Editing an antibody Fv against D-alanyl carrier protein

The starting design was an antibody Fv whose loops sat over an acidic stretch of helices and loops on D-alanyl carrier protein from Bacillota.

Target: MEEKILAILEELCGDEVVREDLDINLTEEDLLDSLDYAELLTEIESAFGIVISPSEVAREDMDTPNKIIAQVKKRLTQ

Starting design: VH: QVQLVQSGAEVKKPGASVKVSCKAFGYGSTLGLIHWVRQAPGQGLEWVGWIVSTTGNTNYAQKFQGRVTMTRDTSISTAYMELSRLRSDDTAVYYCARPPRGRGHLSIWGQGTMVTVSS VL: DIQMTQSPSSVSASVGDRVTIACRASESIKNWLNWYQQRPGKAPQLLIYAASNLHSGVPSRFSGSGSGTDFTLTINSLQPEDFATYYCQQHKSSPRTFGGGTKLEIK

Folding the sequences together gives this model.
């Protein structure tokens, strides 16, 4: 689960730093723009069958690798 | 519109240490992800490492592991690179740089800091 | 480490010429390659990111192409201000590595 998310993030951000610092802020570091974020949600649905609507979760709750992992894990255990 | 301004030139003896600073200026200026790149006289570019300003996490090229320390002070938007046990082949211009967007491209560069190591 | 090999190491050309610079990676780096221009005495400047995307403010006479291991930078209709050294750089994996540079000289 975590590895799939990190692989998606590495591809979208174009930088391996997302694997080496799981608390890096993807928005503040300009690693993930709004188009990339929309694609992230699509890739999560494709990989895990989970739909995360932009209206359901604040961007700030999805702005680090660890937060994204936590959001996916939460939905997989429900 | 972020600008990176580096500390002035340094002359050091072999065995000493040097600490170069890199300060972010401009509207909405934050440090961000700071890379350090050096260039010996007449030579190409060599990546030294990066520091993530928000976490303090670092990644150094193997060549510099054990001799380089990168730090930051977010309250003054300043990153630092310290290189210890200097030798003559550390003579180079040291640049800090950051991406304005991901994908690892370095679009914002400091002016460079010349470090000369001579006896 | 991913080695980046640039060729040629230098080239002499005239204003108005078309110049092509090659960069080869020792393993696939997808399109995670940047091109930088460095004028004498100045810091490098980003020209192209993601192999083919022009950075803001870069003249359209610059273009990049390639993916995987083989990449090119092309300058159409060379101008006097294009006299500089050009570097490719991969960011697929650490350590980030640069090509050895190509010095473009005006005849």
């Amino acid at each position: 689960m975590e590895e799939k998310i990190l692989a998606i993030l590495e591809e979208l951000c174009g930088d391996e730093v997302v694997r080496e610092d799981l608390d890096i802020n993807l928005t503040e570091e300009d690693l993930l723009d709004s188009l990339d974020y929309a694609e992230l949600l699509t890739e999560i649905e494709s990989a895990f069958g989970i739909v995360i609507s932009p209206s359901e979760v604040a961007r700030e709750d999805m702005d680090t690798p660890n937060k994204i992992i936590a959001q996916v894990k939460k939905r997989l255990t429900q | 519109q972020v600008q990176l301004v580096q500390s002035g030139a340094e002359v050091k003896k072999p065995g000493a240490s040097v600490k170069v600073s890199c300060k972010a200026f401009g509207y909405g200026s934050t440090l961000g992800l700071i890379h350090w790149v050096r260039q010996a006289p007449g030579q190409g570019l060599e990546w030294v490492g990066w520091i993530v300003s928000t976490t303090g996490n670092t990644n150094y090229a193997q060549k510099f592991q054990g001799r380089v320390t990168m730090t930051r002070d977010t309250s003054i938007s300043t990153a630092y690179m310290e290189l210890s046990r200097l030798r003559s082949d550390d003579t180079a211009v040291y640049y800090c740089a950051r991406p304005p967007r991901g994908r690892g491209h370095l679009s914002i560069w400091g002016q460079g800091t010349m470090v000369t190591v001579s006896s | 480490d991913i080695q980046m090999t640039q060729s040629p190491s230098s080239v002499s050309a005239s204003v108005g010429d078309r110049v092509t610079i090659a960069c080869r990676a020792s393993e696939s780096i997808k399109n995670w390659l940047n091109w930088y221009q460095q004028r004498p005495g100045k810091a490098p400047q980003l020209l192209i990111y993601a192999a083919s995307n022009l950075h803001s403010g870069v003249p359209s006479r610059f273009s990049g192409s390639g993916s995987g291991t083989d990449f090119t930078l092309t300058i159409n209709s060379l101008q006097p201000e294009d006299f500089a050294t050009y570097y490719c750089q991969q960011h697929k994996s650490s350590p980030r590595t640069f090509g050895g540079g190509t010095k473009l000289e005006i005849k």

All structures and binding outcomes here were computed, with no affinity measurements behind them. Numbering is sequential along each chain; binder residues are marked heavy or light, and unmarked residues belong to the target.

CDR-H2 lay against V17, E20, D21, D23 and I24, while CDR-H3 arginines paired with D30, D33 and D36. The light chain covered E10, E11 and G14 through E16.

1. The first design combined heavy R103->H and light W32->R. The arginine had bonded to the C13 backbone and paired with D36; the tryptophan had rested on E10, E11 and G14. Predicted binding went up, and both edits were kept. Heavy H103 made little contact, but light R32 formed salt bridges with E10, E11 and E16. A positive charge probably suited these glutamates better than an aromatic ring.

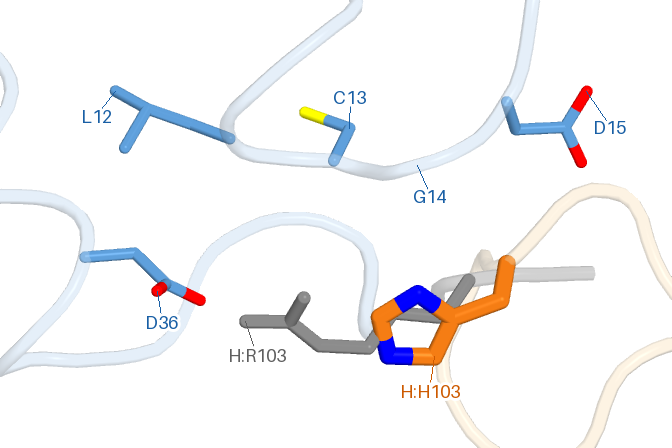
Heavy R103->H near C13, G14 and D36, with the old side chain gray, the new one orange and target residues blue. Dashes in these pictures mark polar contacts in a single prediction; a bond that most other predictions lack is treated as absent in the text.

2. Heavy H103->Y replaced a histidine grazing C13 through D15, and light R32->F replaced the arginine among the glutamates. The edits destabilized the modelled complex and were dropped. Both rings touched G14, and light F32 also met E10, but this packing apparently could not replace the salt bridges.

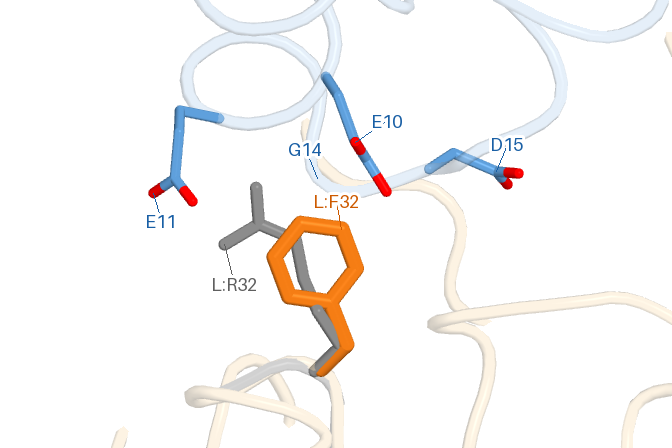
Light R32->F near E10, E11 and G14, with the old binder laid onto the new pose.

3. Heavy V52->I enlarged a valine lying against D21 and I24, while heavy H103->I replaced the loosely engaged histidine. Computationally, this design bound less favorably than the best design so far. Heavy I52 added contact with V17 and E29, but heavy G104 lost its backbone bond to G14, perhaps because its new beta-branched neighbor shifted the loop.

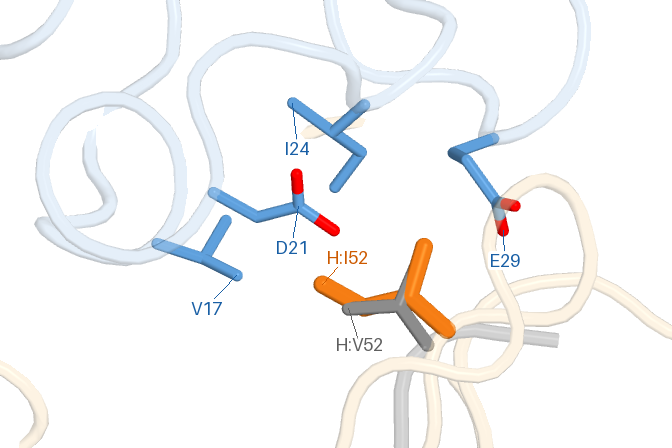
Heavy V52->I among V17, D21, I24 and E29.

4. Heavy P100->E changed a proline with no steady contact, and heavy R101->K an arginine that by now only brushed D30 and D33. Predicted binding rose, and both edits were carried forward. Heavy K101 formed salt bridges with D33 and D36, a plausible source of the gain. Heavy E100 found no lasting partner, although removing proline may have helped the loop settle.

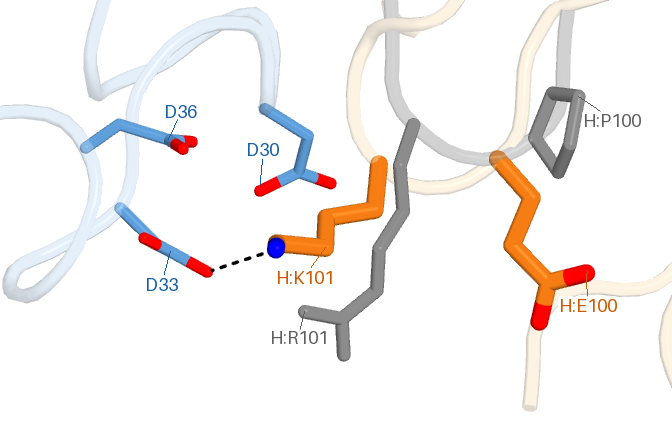
Heavy R101->K and heavy P100->E near D30, D33 and D36.

5. Heavy P99->L came with light S94->F. The proline had skimmed D15, and the serine had hydrogen-bonded to E20. The outcome was a less stable predicted complex. The new side chains met L31 and E20, respectively, but E20 lost its polar contacts with heavy W50 and light R96. Covering a carboxylate with a nonpolar ring was probably costly.

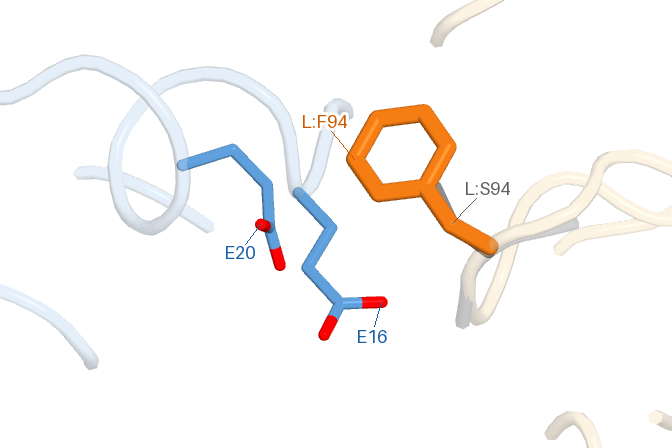
Light S94->F beside E16 and E20.

6. Heavy L33->K replaced a leucine that touched V17 and bonded through its backbone to E29; heavy N57->G removed a hydrogen-bond partner of D21. Computationally, the design bound far less favorably than the best design so far. It could not be placed reliably on the target, so no new contacts explained the loss.

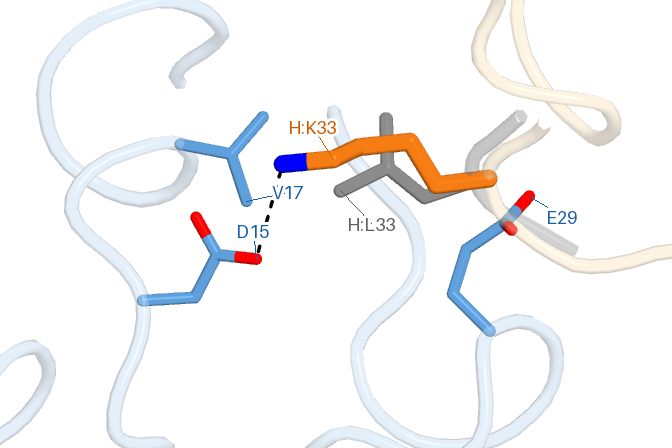
Heavy L33->K with D15, V17 and E29.

7. Heavy N59->P and light K92->R altered residues that only grazed E20 and E16, respectively. Predicted binding went down. Light R92 remained marginal, heavy P59 made no steady contact, and heavy W50 lost its hydrogen bond to E20. Proline may have disturbed the strand beside that tryptophan.

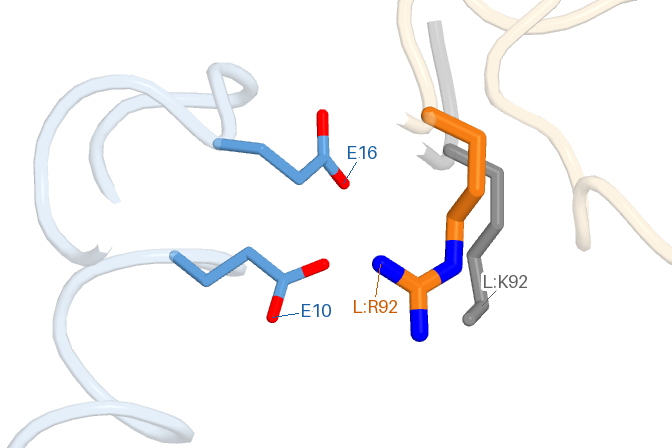
Light K92->R near E10 and E16.

8. Heavy G104->K and light S93->R changed residues whose backbones bonded to G14 and E16, respectively. The edits greatly destabilized the modelled complex. Heavy K104 reached L12 and C13 and paired with D36, and light R93 leaned on E16, but both original bonds disappeared. Added positive charge apparently could not compensate for a poorer backbone fit.

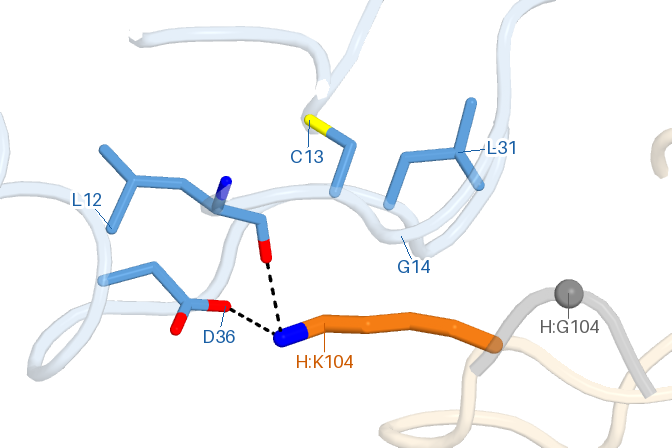
Heavy G104->K near L12, C13, G14 and D36, with the old binder laid onto the new pose.

9. Heavy T54->S trimmed a threonine that hydrogen-bonded to N25 and E29 and touched E28, while light R32->E reversed the charge facing E10 and E11. The design was computed to bind less well than the best design so far. Serine kept the threonine's hydrogen bonds but lost E28. Light E32 sat close to E10, making repulsion a likely contributor.

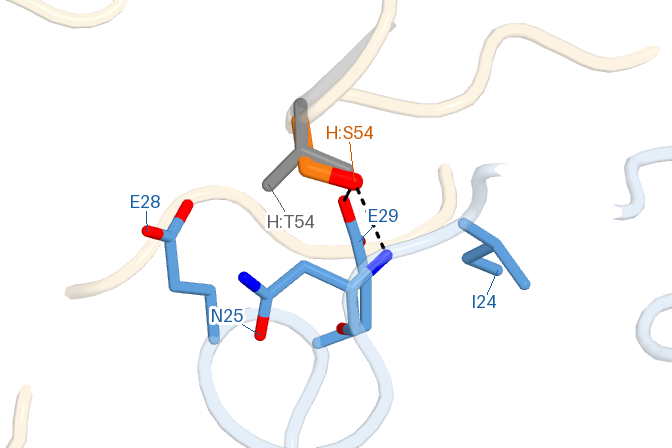
Heavy T54->S beside N25, E28 and E29.

10. Heavy K101->V replaced the partner of D33 and D36, and heavy G102->F a glycine loosely bordered by C13, G14, D30 and L31. Predicted binding fell. Valine rested on D30 and phenylalanine on D33, probably a poor exchange for salt bridges on so acidic a surface.

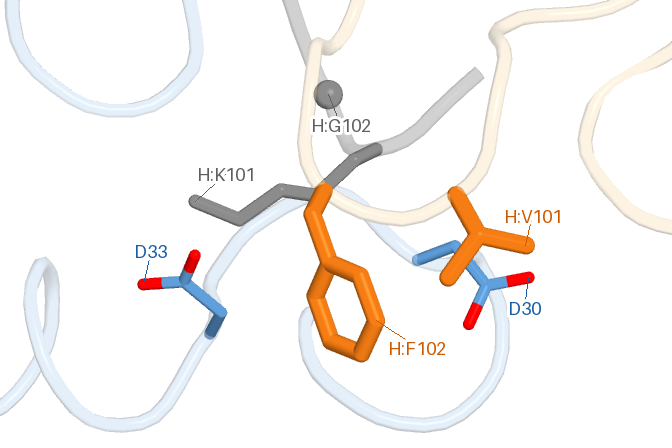
Heavy G102->F and heavy K101->V near D30 and D33, with the old binder laid onto the new pose.

11. Heavy T54->W replaced the threonine at N25, E28 and E29, and heavy K101->R the lysine at D33 and D36. Together they destabilized the predicted complex. Tryptophan kept the backbone bond to E29 but lacked the threonine's other hydrogen bonds, and arginine paired only with D33. Either loss could have mattered.

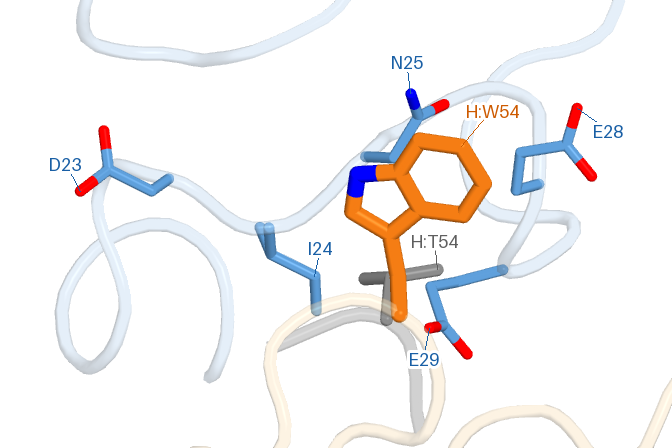
Heavy T54->W beside N25, E28 and E29.

12. Heavy V52->W enlarged the valine against D21 and I24, while light R32->H replaced the partner of E10 and E11. Computationally, this design bound much less favorably than the best design so far. No dependable pose emerged, leaving crowding by tryptophan and loss of charge with histidine as conjectures.

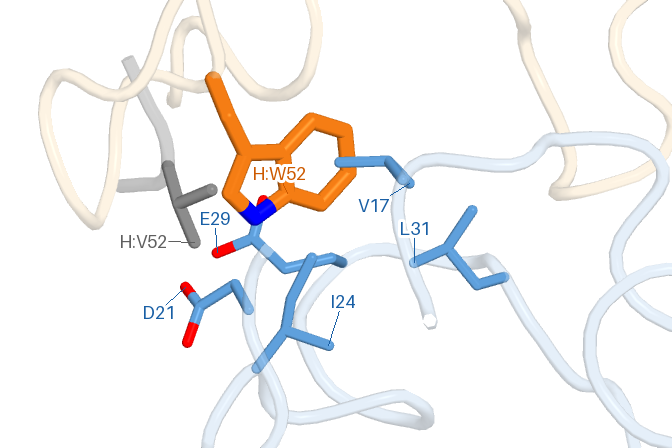
Heavy V52->W with V17, D21, I24 and E29.

13. Heavy P99->N replaced the proline skimming D15, and light K30->S a lysine that no longer made steady contact. Predicted binding increased, and both edits were retained. Heavy N99 hydrogen-bonded to the backbones of E29 and D30, while light S30 stayed unengaged. The amide probably helped by supplying a donor that neither proline nor leucine could offer.

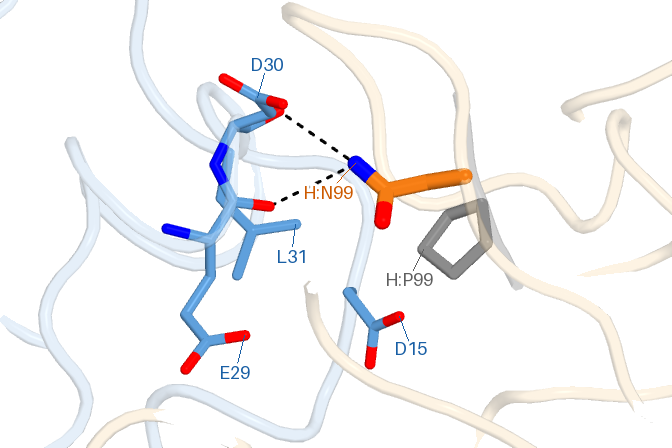
Heavy P99->N near D15, E29 and D30.

14. Heavy N57->K changed the asparagine bonded to D21, and heavy G104->P a glycine now only brushing C13 through D15. The modelled complex became less stable. Proline lay against C13 and G14, while lysine touched D21 without a hydrogen bond or salt bridge. The lost bond or a stiffened loop may have been responsible.

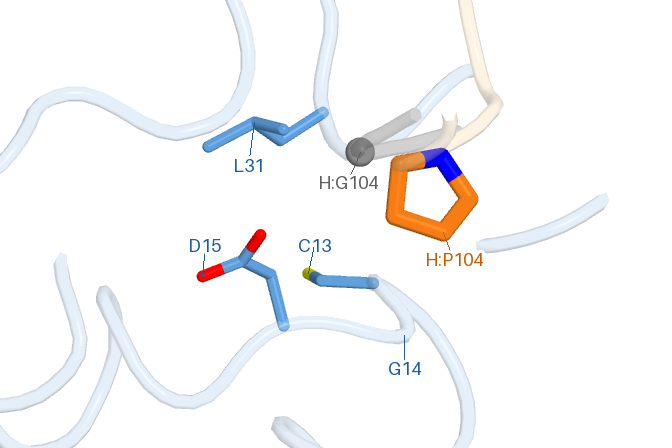
Heavy G104->P near C13, G14 and D15.

15. Heavy T54->R replaced the threonine bonded to N25 and E29, and light R32->F the arginine paired with E10 and E11. Computed binding was far weaker than for the best design so far. Heavy R54 formed salt bridges with E28 and E29, but the threonine's hydrogen bonds vanished, as did those from heavy S53 to E29. Light F32 offered only packing, so both sites probably suffered.

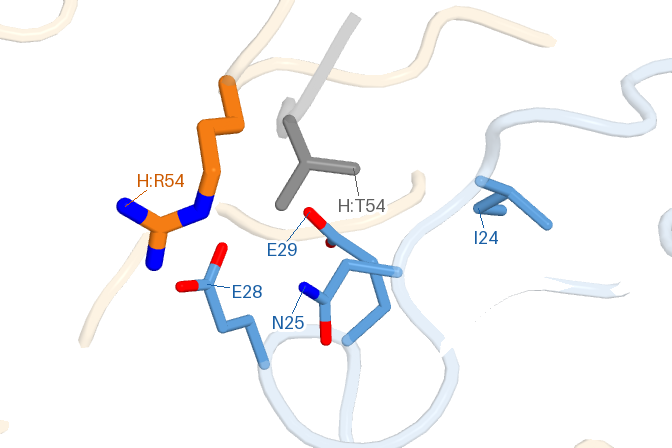
Heavy T54->R beside N25, E28 and E29.

16. Heavy N99->P removed the amide bonded to E29 and D30, while heavy G104->A added a methyl group near C13 through D15. Predicted binding declined. Alanine touched D15 and made a backbone bond with G14, but proline held no steady contact, supporting the inference that heavy N99 was useful.

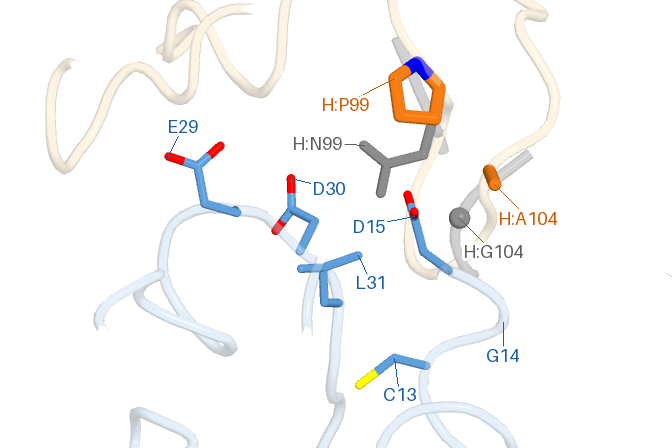
Heavy G104->A and heavy N99->P near G14, D15, E29 and D30.

17. Heavy G32->R replaced a glycine grazing E29, and heavy G102->Y one bonded backbone to backbone with D30. The edits destabilized the predicted complex. Arginine lay against E29 and D30, while tyrosine made only glancing contacts. Heavy R98 lost its D30 salt bridge and heavy N99 its hydrogen bonds, suggesting that the added bulk displaced CDR-H3.

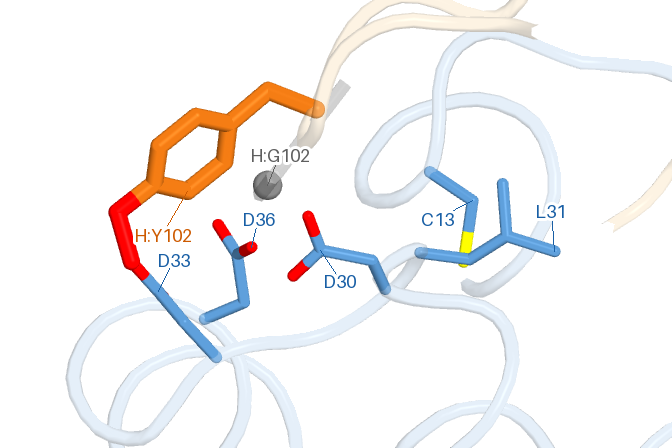
Heavy G102->Y near C13, D30, L31 and D36.

The best design overall was design 13, predicted to bind far better than the start. It carried heavy P99->N, P100->E, R101->K and R103->H, with light K30->S and W32->R.

Final design: VH: QVQLVQSGAEVKKPGASVKVSCKAFGYGSTLGLIHWVRQAPGQGLEWVGWIVSTTGNTNYAQKFQGRVTMTRDTSISTAYMELSRLRSDDTAVYYCARNEKGHGHLSIWGQGTMVTVSS VL: DIQMTQSPSSVSASVGDRVTIACRASESISNRLNWYQQRPGKAPQLLIYAASNLHSGVPSRFSGSGSGTDFTLTINSLQPEDFATYYCQQHKSSPRTFGGGTKLEIK

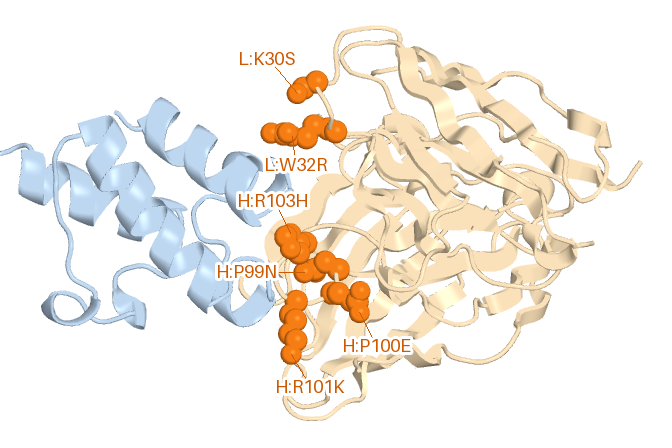
The final complex, with the target pale blue, the binder pale orange and side chains differing from the start as orange spheres.

Because edits came in pairs, individual preferences remained inferences. The predictions favored positive side chains at particular sites: light R32 against E10 and E11, light R96 against D15 and E20, and heavy R98 against D30. Heavy K101 also appeared useful near D33 and D36, although its salt bridges were not among the final model's firm contacts.

Elsewhere they favored compact polar residues: heavy S53 and T54 at E29, heavy T55 and N57 at D21, heavy N99 at the E29 and D30 backbones, and light S94 at E20. Heavy L33, W50 and V52 supplied hydrophobic packing around V17 and I24. Designs fared worse when they enlarged heavy V52, G102 or G104, or replaced heavy T54 or light R32. Even on this acidic target, the predictions disfavored adding positive charge or bulk at the expense of established hydrogen bonds.